# A nanobody against excinuclease ABC subunit C

How does a binder hold a surface that mixes greasy side chains, charges and the backbone of a β-strand? Nonpolar groups need cover from water, while polar groups that lose their water need new partners. This is the problem posed by our site on bacterial excinuclease ABC subunit C, a DNA repair protein, shown here as what may be a single domain. Every structure and binding effect below comes from computation, not experiment.

Target sequence: MPENPFKYVYILRSLEYPDRHYTGCTDDLEARLKKHNQGDVPHTVKFRPWQIQTAVSFRSEAKARAFEKYLKSGSGREFARRHF

Starting nanobody: QVQLVESGGGLVQAGDSLRLSCAASGRTSSIFMVAWFRQAPGKEREFVAAIIWSDGSTYYADSVRGRFTISKDNAKNTVNLRMNSLKSEDTAIYYCAAFVRNLEGLVVFNNDNDYWGQGTQVTVSS

Predicted structure:
Amino acid sequence: MPENPFKYVYILRSLEYPDRHYTGCTDDLEARLKKHNQGDVPHTVKFRPWQIQTAVSFRSEAKARAFEKYLKSGSGREFARRHF
Amino acid sequence: QVQLVESGGGLVQAGDSLRLSCAASGRTSSIFMVAWFRQAPGKEREFVAAIIWSDGSTYYADSVRGRFTISKDNAKNTVNLRMNSLKSEDTAIYYCAAFVRNLEGLVVFNNDNDYWGQGTQVTVSS
Repeated sequence: MPENPFKYVYILRSLEYPDRHYTGCTDDLEARLKKHNQGDVPHTVKFRPWQIQTAVSFRSEAKARAFEKYLKSGSGREFARRHF
Repeated sequence: QVQLVESGGGLVQAGDSLRLSCAASGRTSSIFMVAWFRQAPGKEREFVAAIIWSDGSTYYADSVRGRFTISKDNAKNTVNLRMNSLKSEDTAIYYCAAFVRNLEGLVVFNNDNDYWGQGTQVTVSS
């Protein structure tokens, strides 16, 4: 039973390496952040611990995935650097 | 809002141990993680150690791994940093910081809500 109809696009920031960010998409921000900090995500394990810097909720999964893809592009990274 | 007060700093000799405490008050139920940072004169503030509030998982900078231990006391809402085998390089002002979560009902969340103590001086003489 989904209690939350939203999809979240999120950016993590490393506490130890504050210039290091990671962008992802999930139905459950708390569970996903926990997975990153537990070392269960290979791309993020080296830079633990992580905090959520930004999260944006979407009712549309398609729009969430499009925004995630944008944020992972060169122009999206520059947008995030300037505005988040 | 969360208030943090550090204590336990002082002057010690290389090789000694010291225990810092960070007492949290206010809306402590919102705390996700508490971390210690330090800043030596003329240097950038750097991460030292962190503990996840809910499950007690800990993380350490390489420079302190094996020498420092972070722990929490749930009954007292305190986080402790036990520092063993201190070196002159450990001389710094030590700050605790609380990172909170407030994700309910958000359309956009941009986290600038971390809370910092005023710091406690640790000086390690050779």

Numbering is sequential along each chain and follows no antibody scheme. At the start, the binder's CDR3 loop pairs with the target strand from Q53 to S57 and reaches a helix bearing L29, E30 and L33. Binder residues M33, F37, F47 and F99 gather around target L15.

All mutations are in the binder. Each trial is built on and compared with the best design so far, and its mutations are dropped unless said to be kept.

## Trial 1

R101L and L106G, both in CDR3, give a predicted gain. R101 forms a salt bridge with target E30; leucine gives that up but still packs there. Position 106 hydrogen-bonds to target S57 through its backbone, which glycine can also do. Binder I52 gains contact with target N37, while binder V107 loses its backbone pairing with S57.

The salt bridge seems dispensable, perhaps because water competes for both charges, though neither mutation can be credited alone. Both are kept.

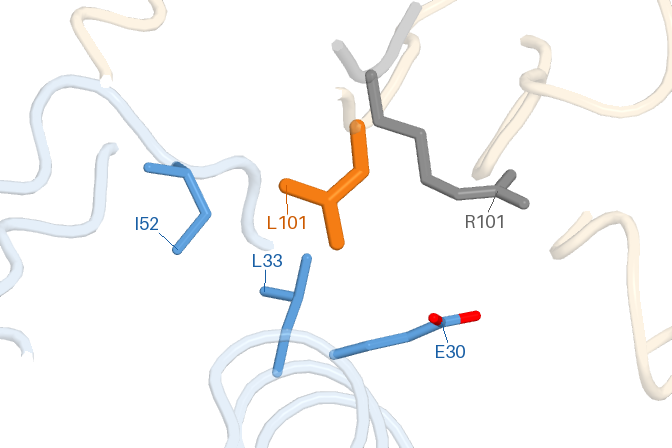
R101L beside target E30, L33 and I52, with the old side chain gray, the new one orange and target residues blue. Throughout, dashed lines are the polar contacts of just the one model drawn; only those that persist from model to model count as bonds in the text.

## Trial 2

With V108T and F109L in CDR3, predicted affinity is about the same. Threonine, similar in shape to valine, turns a glancing contact into packing on target V56. Leucine trades the ring's contact with target T54 for packing on target I52 and a backbone bond with A55. These new contacts bring no net benefit.

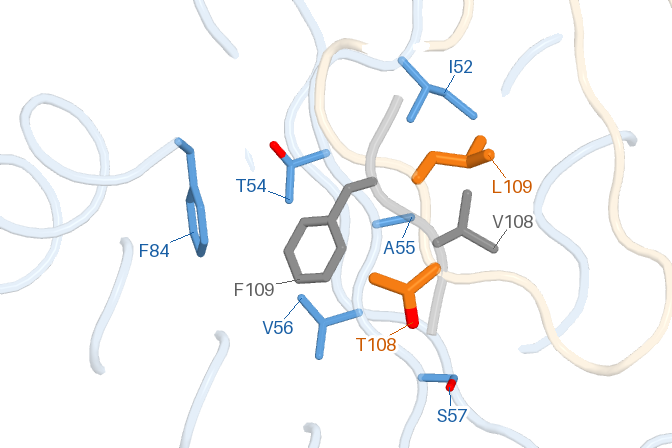
F109L and V108T near target I52, T54, A55, V56, S57 and F84.

## Trial 3

A50Y in CDR2 and N110S in CDR3 produce a large predicted loss. A50 only grazes target P49, and N110 only grazes target Q53 and T54. The variant cannot be placed reliably, so its contacts are unknown. Tyrosine may overfill the space alanine occupies, but serine could also contribute.

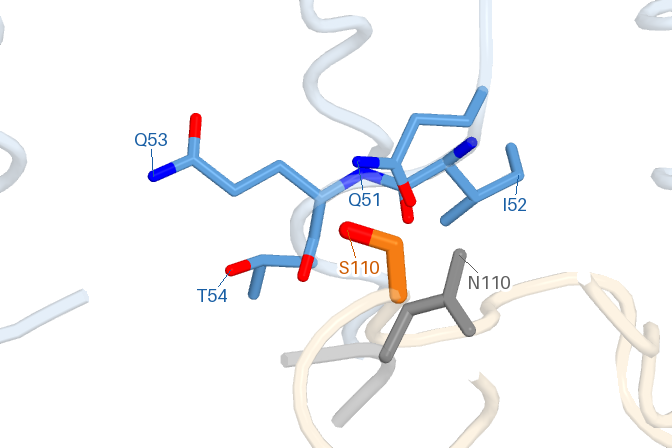
N110S near target Q51, I52, Q53 and T54, with the variant laid onto the earlier design's pose.

## Trial 4

L101H and F109N leave the prediction essentially level. Histidine packs on target L33 and I52, where leucine met E30. Asparagine gives up the packing on target T54 and just brushes Q53, and binder I52 leaves target N37. Gains and losses may cancel.

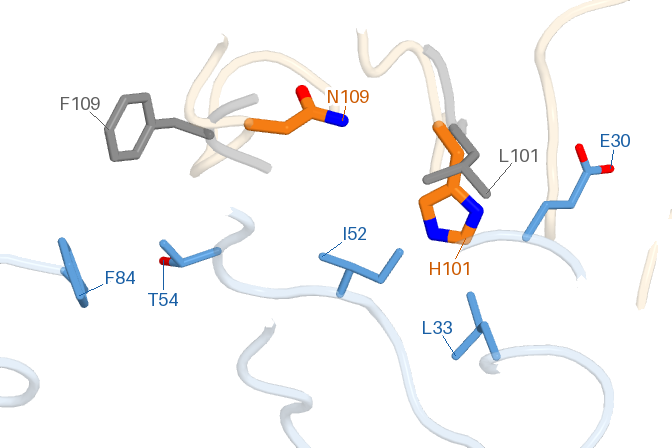
F109N and L101H among target E30, L33, I52, T54 and F84.

## Trial 5

I52V in CDR2 and G106E in CDR3 make little predicted difference. The shorter valine no longer reaches target N37, but binder Y59 now packs there. Glutamate keeps the backbone bond to target S57, and binder V107 regains its pairing with that residue. Leucine, glycine and glutamate all make the bond from 106, suggesting that the main chain does the work.

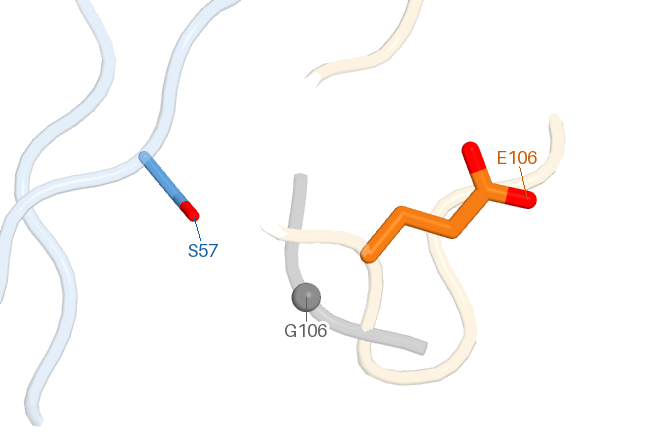
G106E next to target S57.

## Trial 6

The combination of A50I and V107L is computed to be strongly unfavorable. Beforehand, A50 lies lightly against target P49, and V107 against target A55 and S57; afterward, no dependable binding arrangement emerges. A second large loss involving a bigger residue at 50 suggests crowding, although V107L clouds that reading.

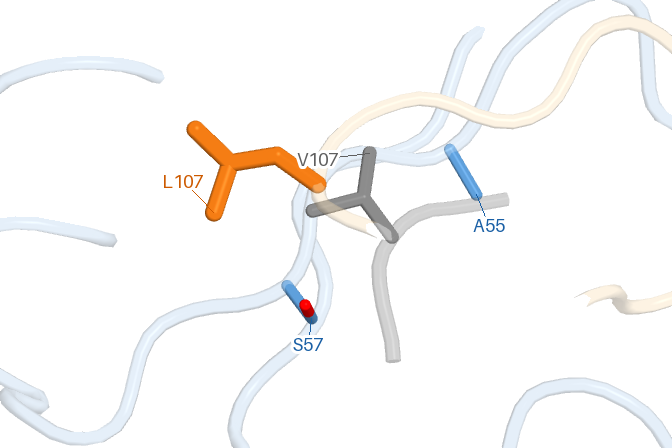
V107L by target A55 and S57.

## Trial 7

A35H in CDR1 and N110G come out far behind in the prediction. A35 sits at the fringe of target L15, and N110 at the fringe of Q53 and T54. The new complex is too uncertain to interpret. Histidine adds bulk and glycine loosens the backbone, and either could disturb the fit.

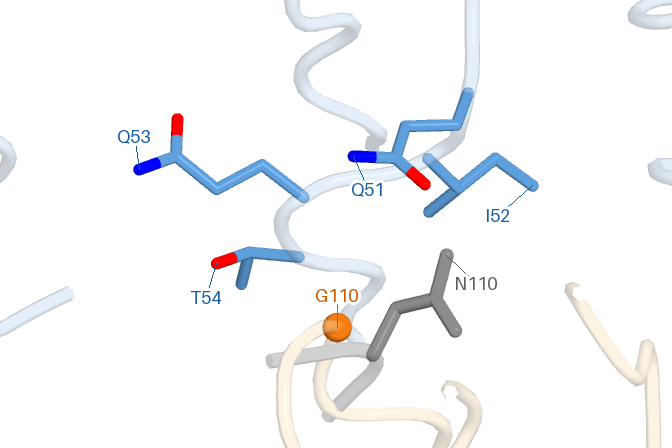
N110G alongside target Q51, I52, Q53 and T54.

## Trial 8

Predicted affinity is lower with Y59G in CDR2 and L103V in CDR3. Y59 packs on target R48 and P49 and hydrogen-bonds to the backbone of N37; glycine retains none of this. Position 103 shifts from target L29 to Y8. Losing tyrosine's ring and hydroxyl is the likelier cause, though the mutations are not separated.

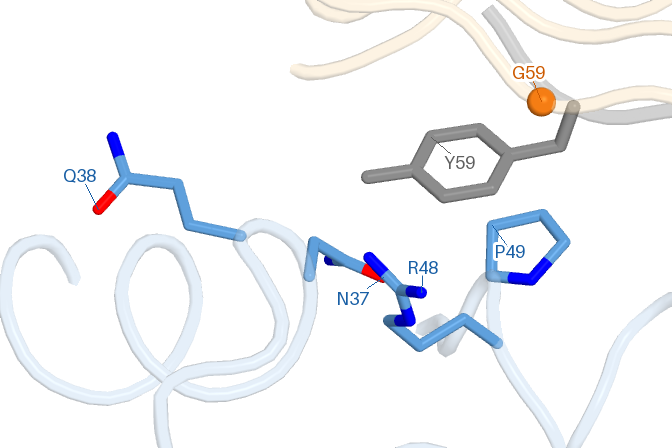
Y59G facing target N37, Q38, R48 and P49.

## Trial 9

F32H in CDR1 and N111M in CDR3 are computed to be roughly neutral. Histidine packs on target L33 as phenylalanine does, so a more polar ring seems acceptable. Methionine loses the backbone pairing with target Q53 and only skims Q53 and T54, while binder I52 loses target N37. The contacts do not explain why this costs so little.

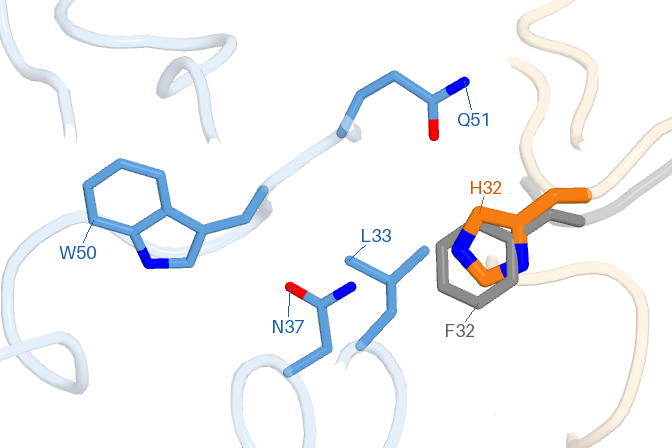
F32H near target L33, N37, W50 and Q51.

## Trial 10

A35Q alone causes a large predicted loss. Alanine makes minimal contact with target L15, yet glutamine leaves the binder without a credible placement. Position 35 lies beside the binder's nonpolar cluster around L15, where a longer side chain probably has no room. A residue with little contact can still matter by being small.

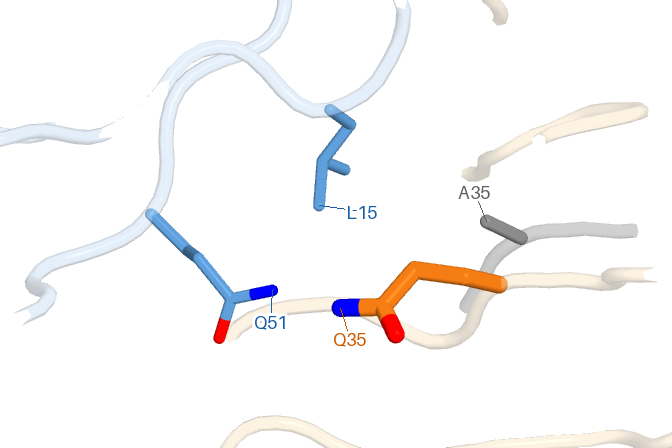
A35Q near target L15 and Q51.

## Trial 11

The pair F99P and V107T, both in CDR3, comes out behind in the prediction. Proline keeps contact with target Q51 but loses L15. Threonine, in place of a lightly touching valine, makes backbone hydrogen bonds to target S57. Binder L101 gains target I52, and binder I52 loses target N37. Uncovering L15, or constraining the loop with proline, may outweigh the new bonds.

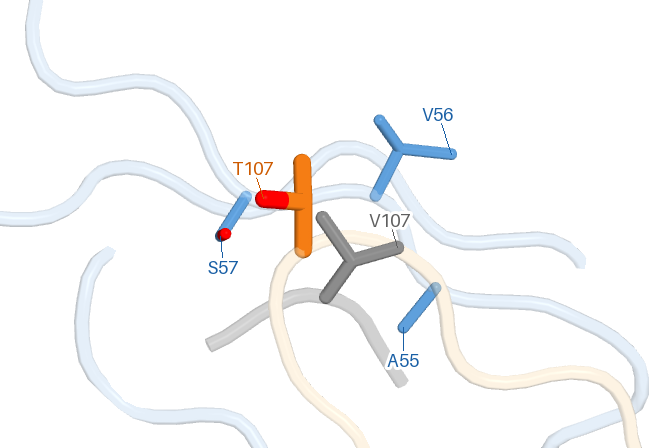
V107T along target A55, V56 and S57.

## Trial 12

F32V with A35F is computed to be highly unfavorable. F32 normally rests on target L33 and A35 borders target L15, but this variant yields no trustworthy complex. Histidine, glutamine and phenylalanine at 35 all accompany large losses, pointing to size more than polarity. Removing the ring at 32 may add to the cost.

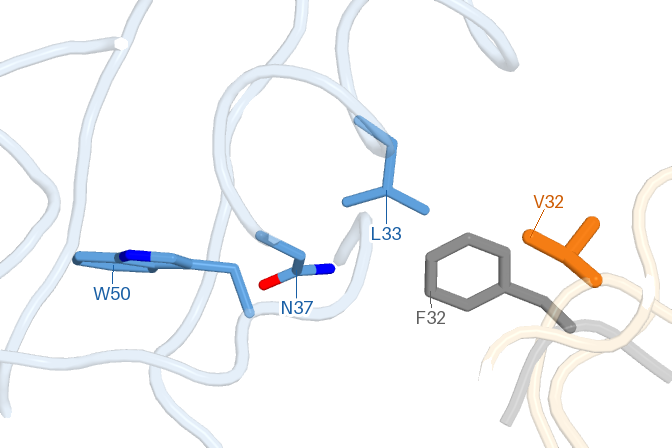
F32V opposite target L33, N37 and W50.

## Trial 13

F32W and L101N bring a predicted loss. Tryptophan retains target L33 and extends to Q51. Asparagine only grazes target E30 and L33, where leucine packed on E30, and binder I52 loses target N37. Poorer packing at 101 is a plausible cause, but tryptophan's bulk cannot be excluded.

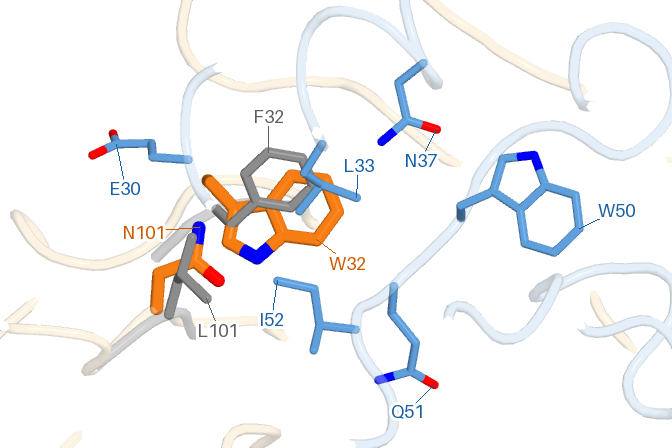
F32W and L101N among target E30, L33, N37, W50, Q51 and I52.

## Trial 14

N110T and D114V, both in CDR3, are computed to be favorable. Where asparagine makes only passing contact, threonine packs on target T54 and hydrogen-bonds to it. Nearby, binder N111 gains a hydrogen bond to target Q53, and binder N113 one to the backbone of target I52.

Threonine's branched, hydroxyl-bearing side chain suits a strand surface that is partly polar. Position 114 has no lasting target contact before or after, but could act through loop shape or charge. Both mutations are kept.

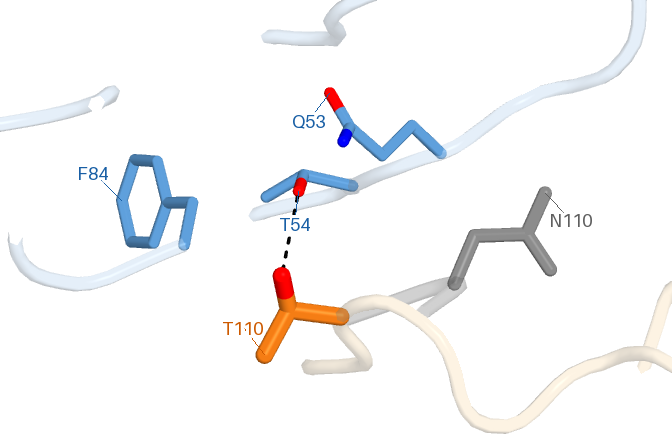
N110T with target Q53, T54 and F84, the old binder laid onto the new pose.

## Trial 15

Predicted affinity is much lower with Y59L and L101F, and the binding geometry is unresolved. Leucine lacks the hydroxyl that lets Y59 bond to target N37, and the flat ring that lies on R48 and P49. Phenylalanine adds bulk where L101 now meets target L29 and E30. Either could be responsible.

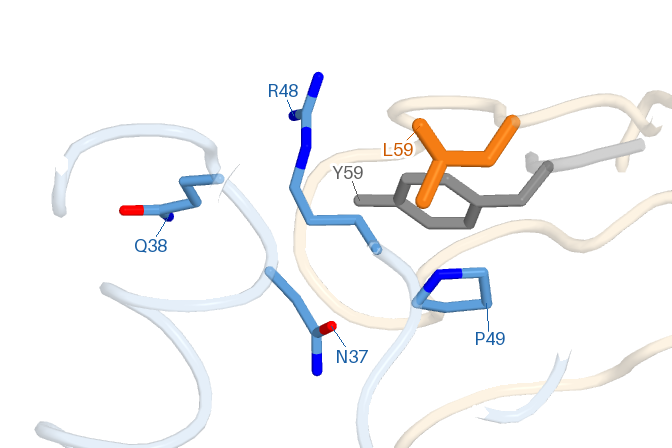
Y59L near target N37, Q38, R48 and P49.

## Trial 16

Y59I and L101N also fall far behind in the prediction, with no reliable complex. The same contacts are at stake: target N37, R48 and P49 for position 59, and L29 and E30 for 101. Every replacement of Y59 accompanies a loss, suggesting that tyrosine matters, though each comes with a second mutation.

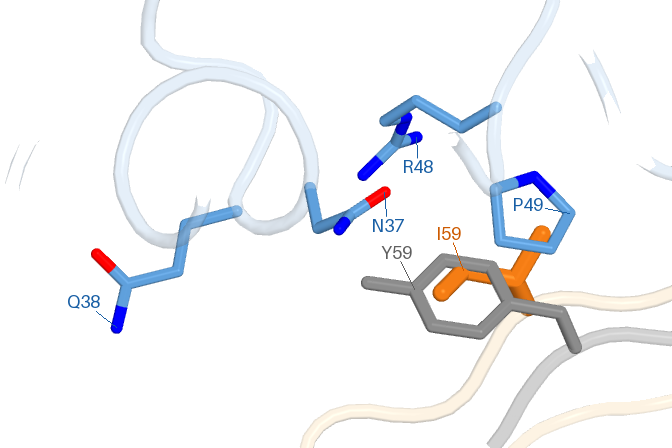
Y59I near target N37, Q38, R48 and P49.

## Trial 17

F32Y on its own comes out ahead in the prediction. The ring stays on target L33 and adds Q51, while the new hydroxyl hydrogen-bonds to the backbone of target I52. Binder L101 also gains packing on that isoleucine. Tryptophan reached Q51 without this bond, so tyrosine's advantage plausibly lies in satisfying a backbone group while preserving the packing. The mutation is kept.

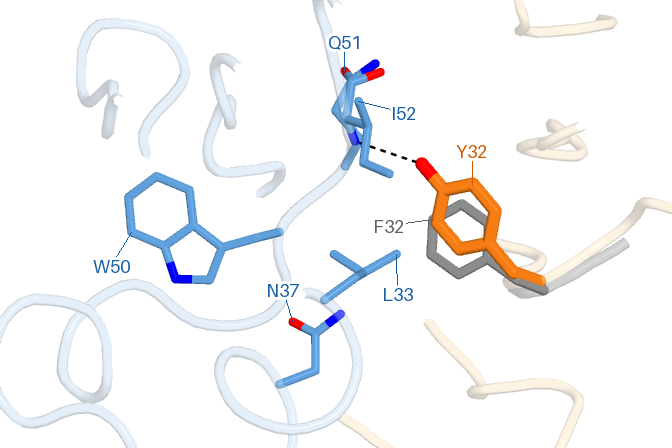
F32Y with target L33, N37, W50, Q51 and I52.

## Trial 18

For L101F alone, predicted affinity is lower. Leucine packs on target L29 and I52; phenylalanine keeps I52 but exchanges L29 for E30 and L33. Along the loop, binder L103 loses target Y8, V107 loses a backbone bond to target S57, and F109 loses target T54. The larger ring appears to push CDR3 out of position.

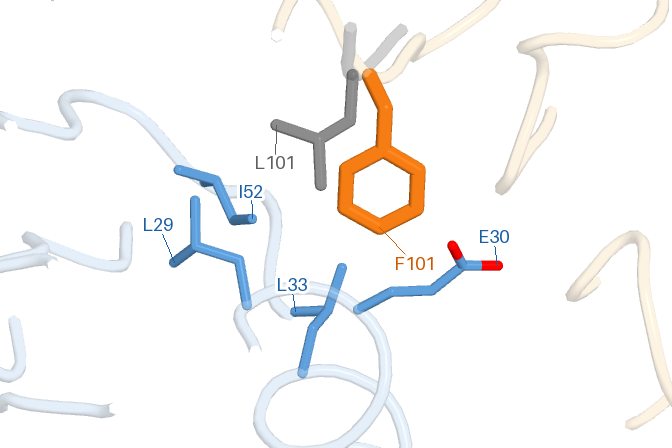
L101F among target L29, E30, L33 and I52.

## Trial 19

Y32P and F99N lead to a steep predicted loss, with no convincing bound structure. Proline removes the side chain that meets target L33, Q51 and I52. Asparagine replaces the ring covering target L15 and Q51 with a small amide. Both changes probably hurt, in unknown proportion.

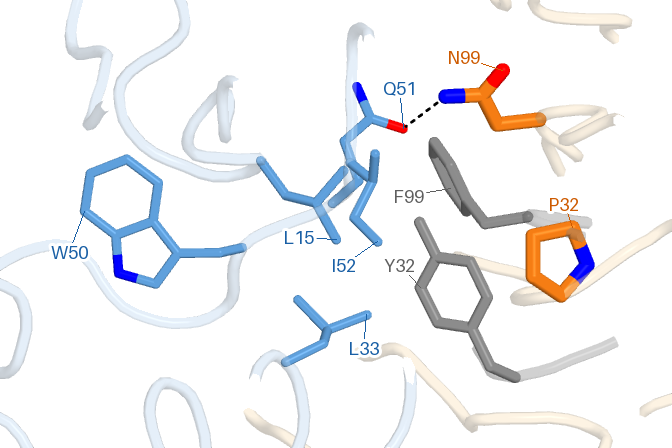
Y32P and F99N near target L15, L33, W50, Q51 and I52.

## The resulting design

The best design overall comes from trial 17 and carries F32Y, R101L, L106G, N110T and D114V. It comes out far ahead of the start in the prediction, and its interface is modelled with confidence, although binder D62 lies near the like-charged target E16.

Final sequence: QVQLVESGGGLVQAGDSLRLSCAASGRTSSIYMVAWFRQAPGKEREFVAAIIWSDGSTYYADSVRGRFTISKDNAKNTVNLRMNSLKSEDTAIYYCAAFVLNLEGGVVFTNDNVYWGQGTQVTVSS

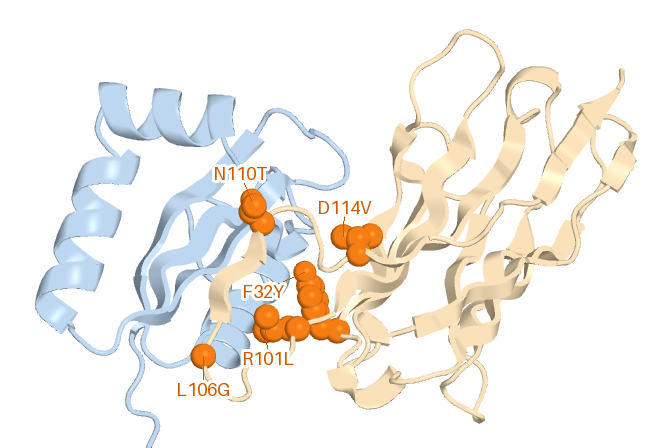
The whole final complex, with the target pale blue, the binder pale orange and side chains that differ from the start as orange spheres.

## What this target wants

The predictions favor a CDR3 that pairs with the target strand, with binder V107, F109 and N111 bonding to the backbone of target S57, A55 and Q53. Side chains at 106, 108, 109 and 111 tolerate some change, while threonine at 110 suits target T54.

Around target L15 and P49, they favor nonpolar cover from binder M33, F37, F47 and F99. Tyrosines at binder 32 and 59 combine packing with hydrogen bonds to the backbone of target I52 and N37, respectively. Leucine at binder 101 fits target L29 and I52, with no need for a salt bridge to E30.

They disfavor enlarging binder A35 and placing phenylalanine at 101. On evidence from paired mutations only, they also argue against enlarging A50, replacing Y59, or removing the aromatic rings at 32 and 99.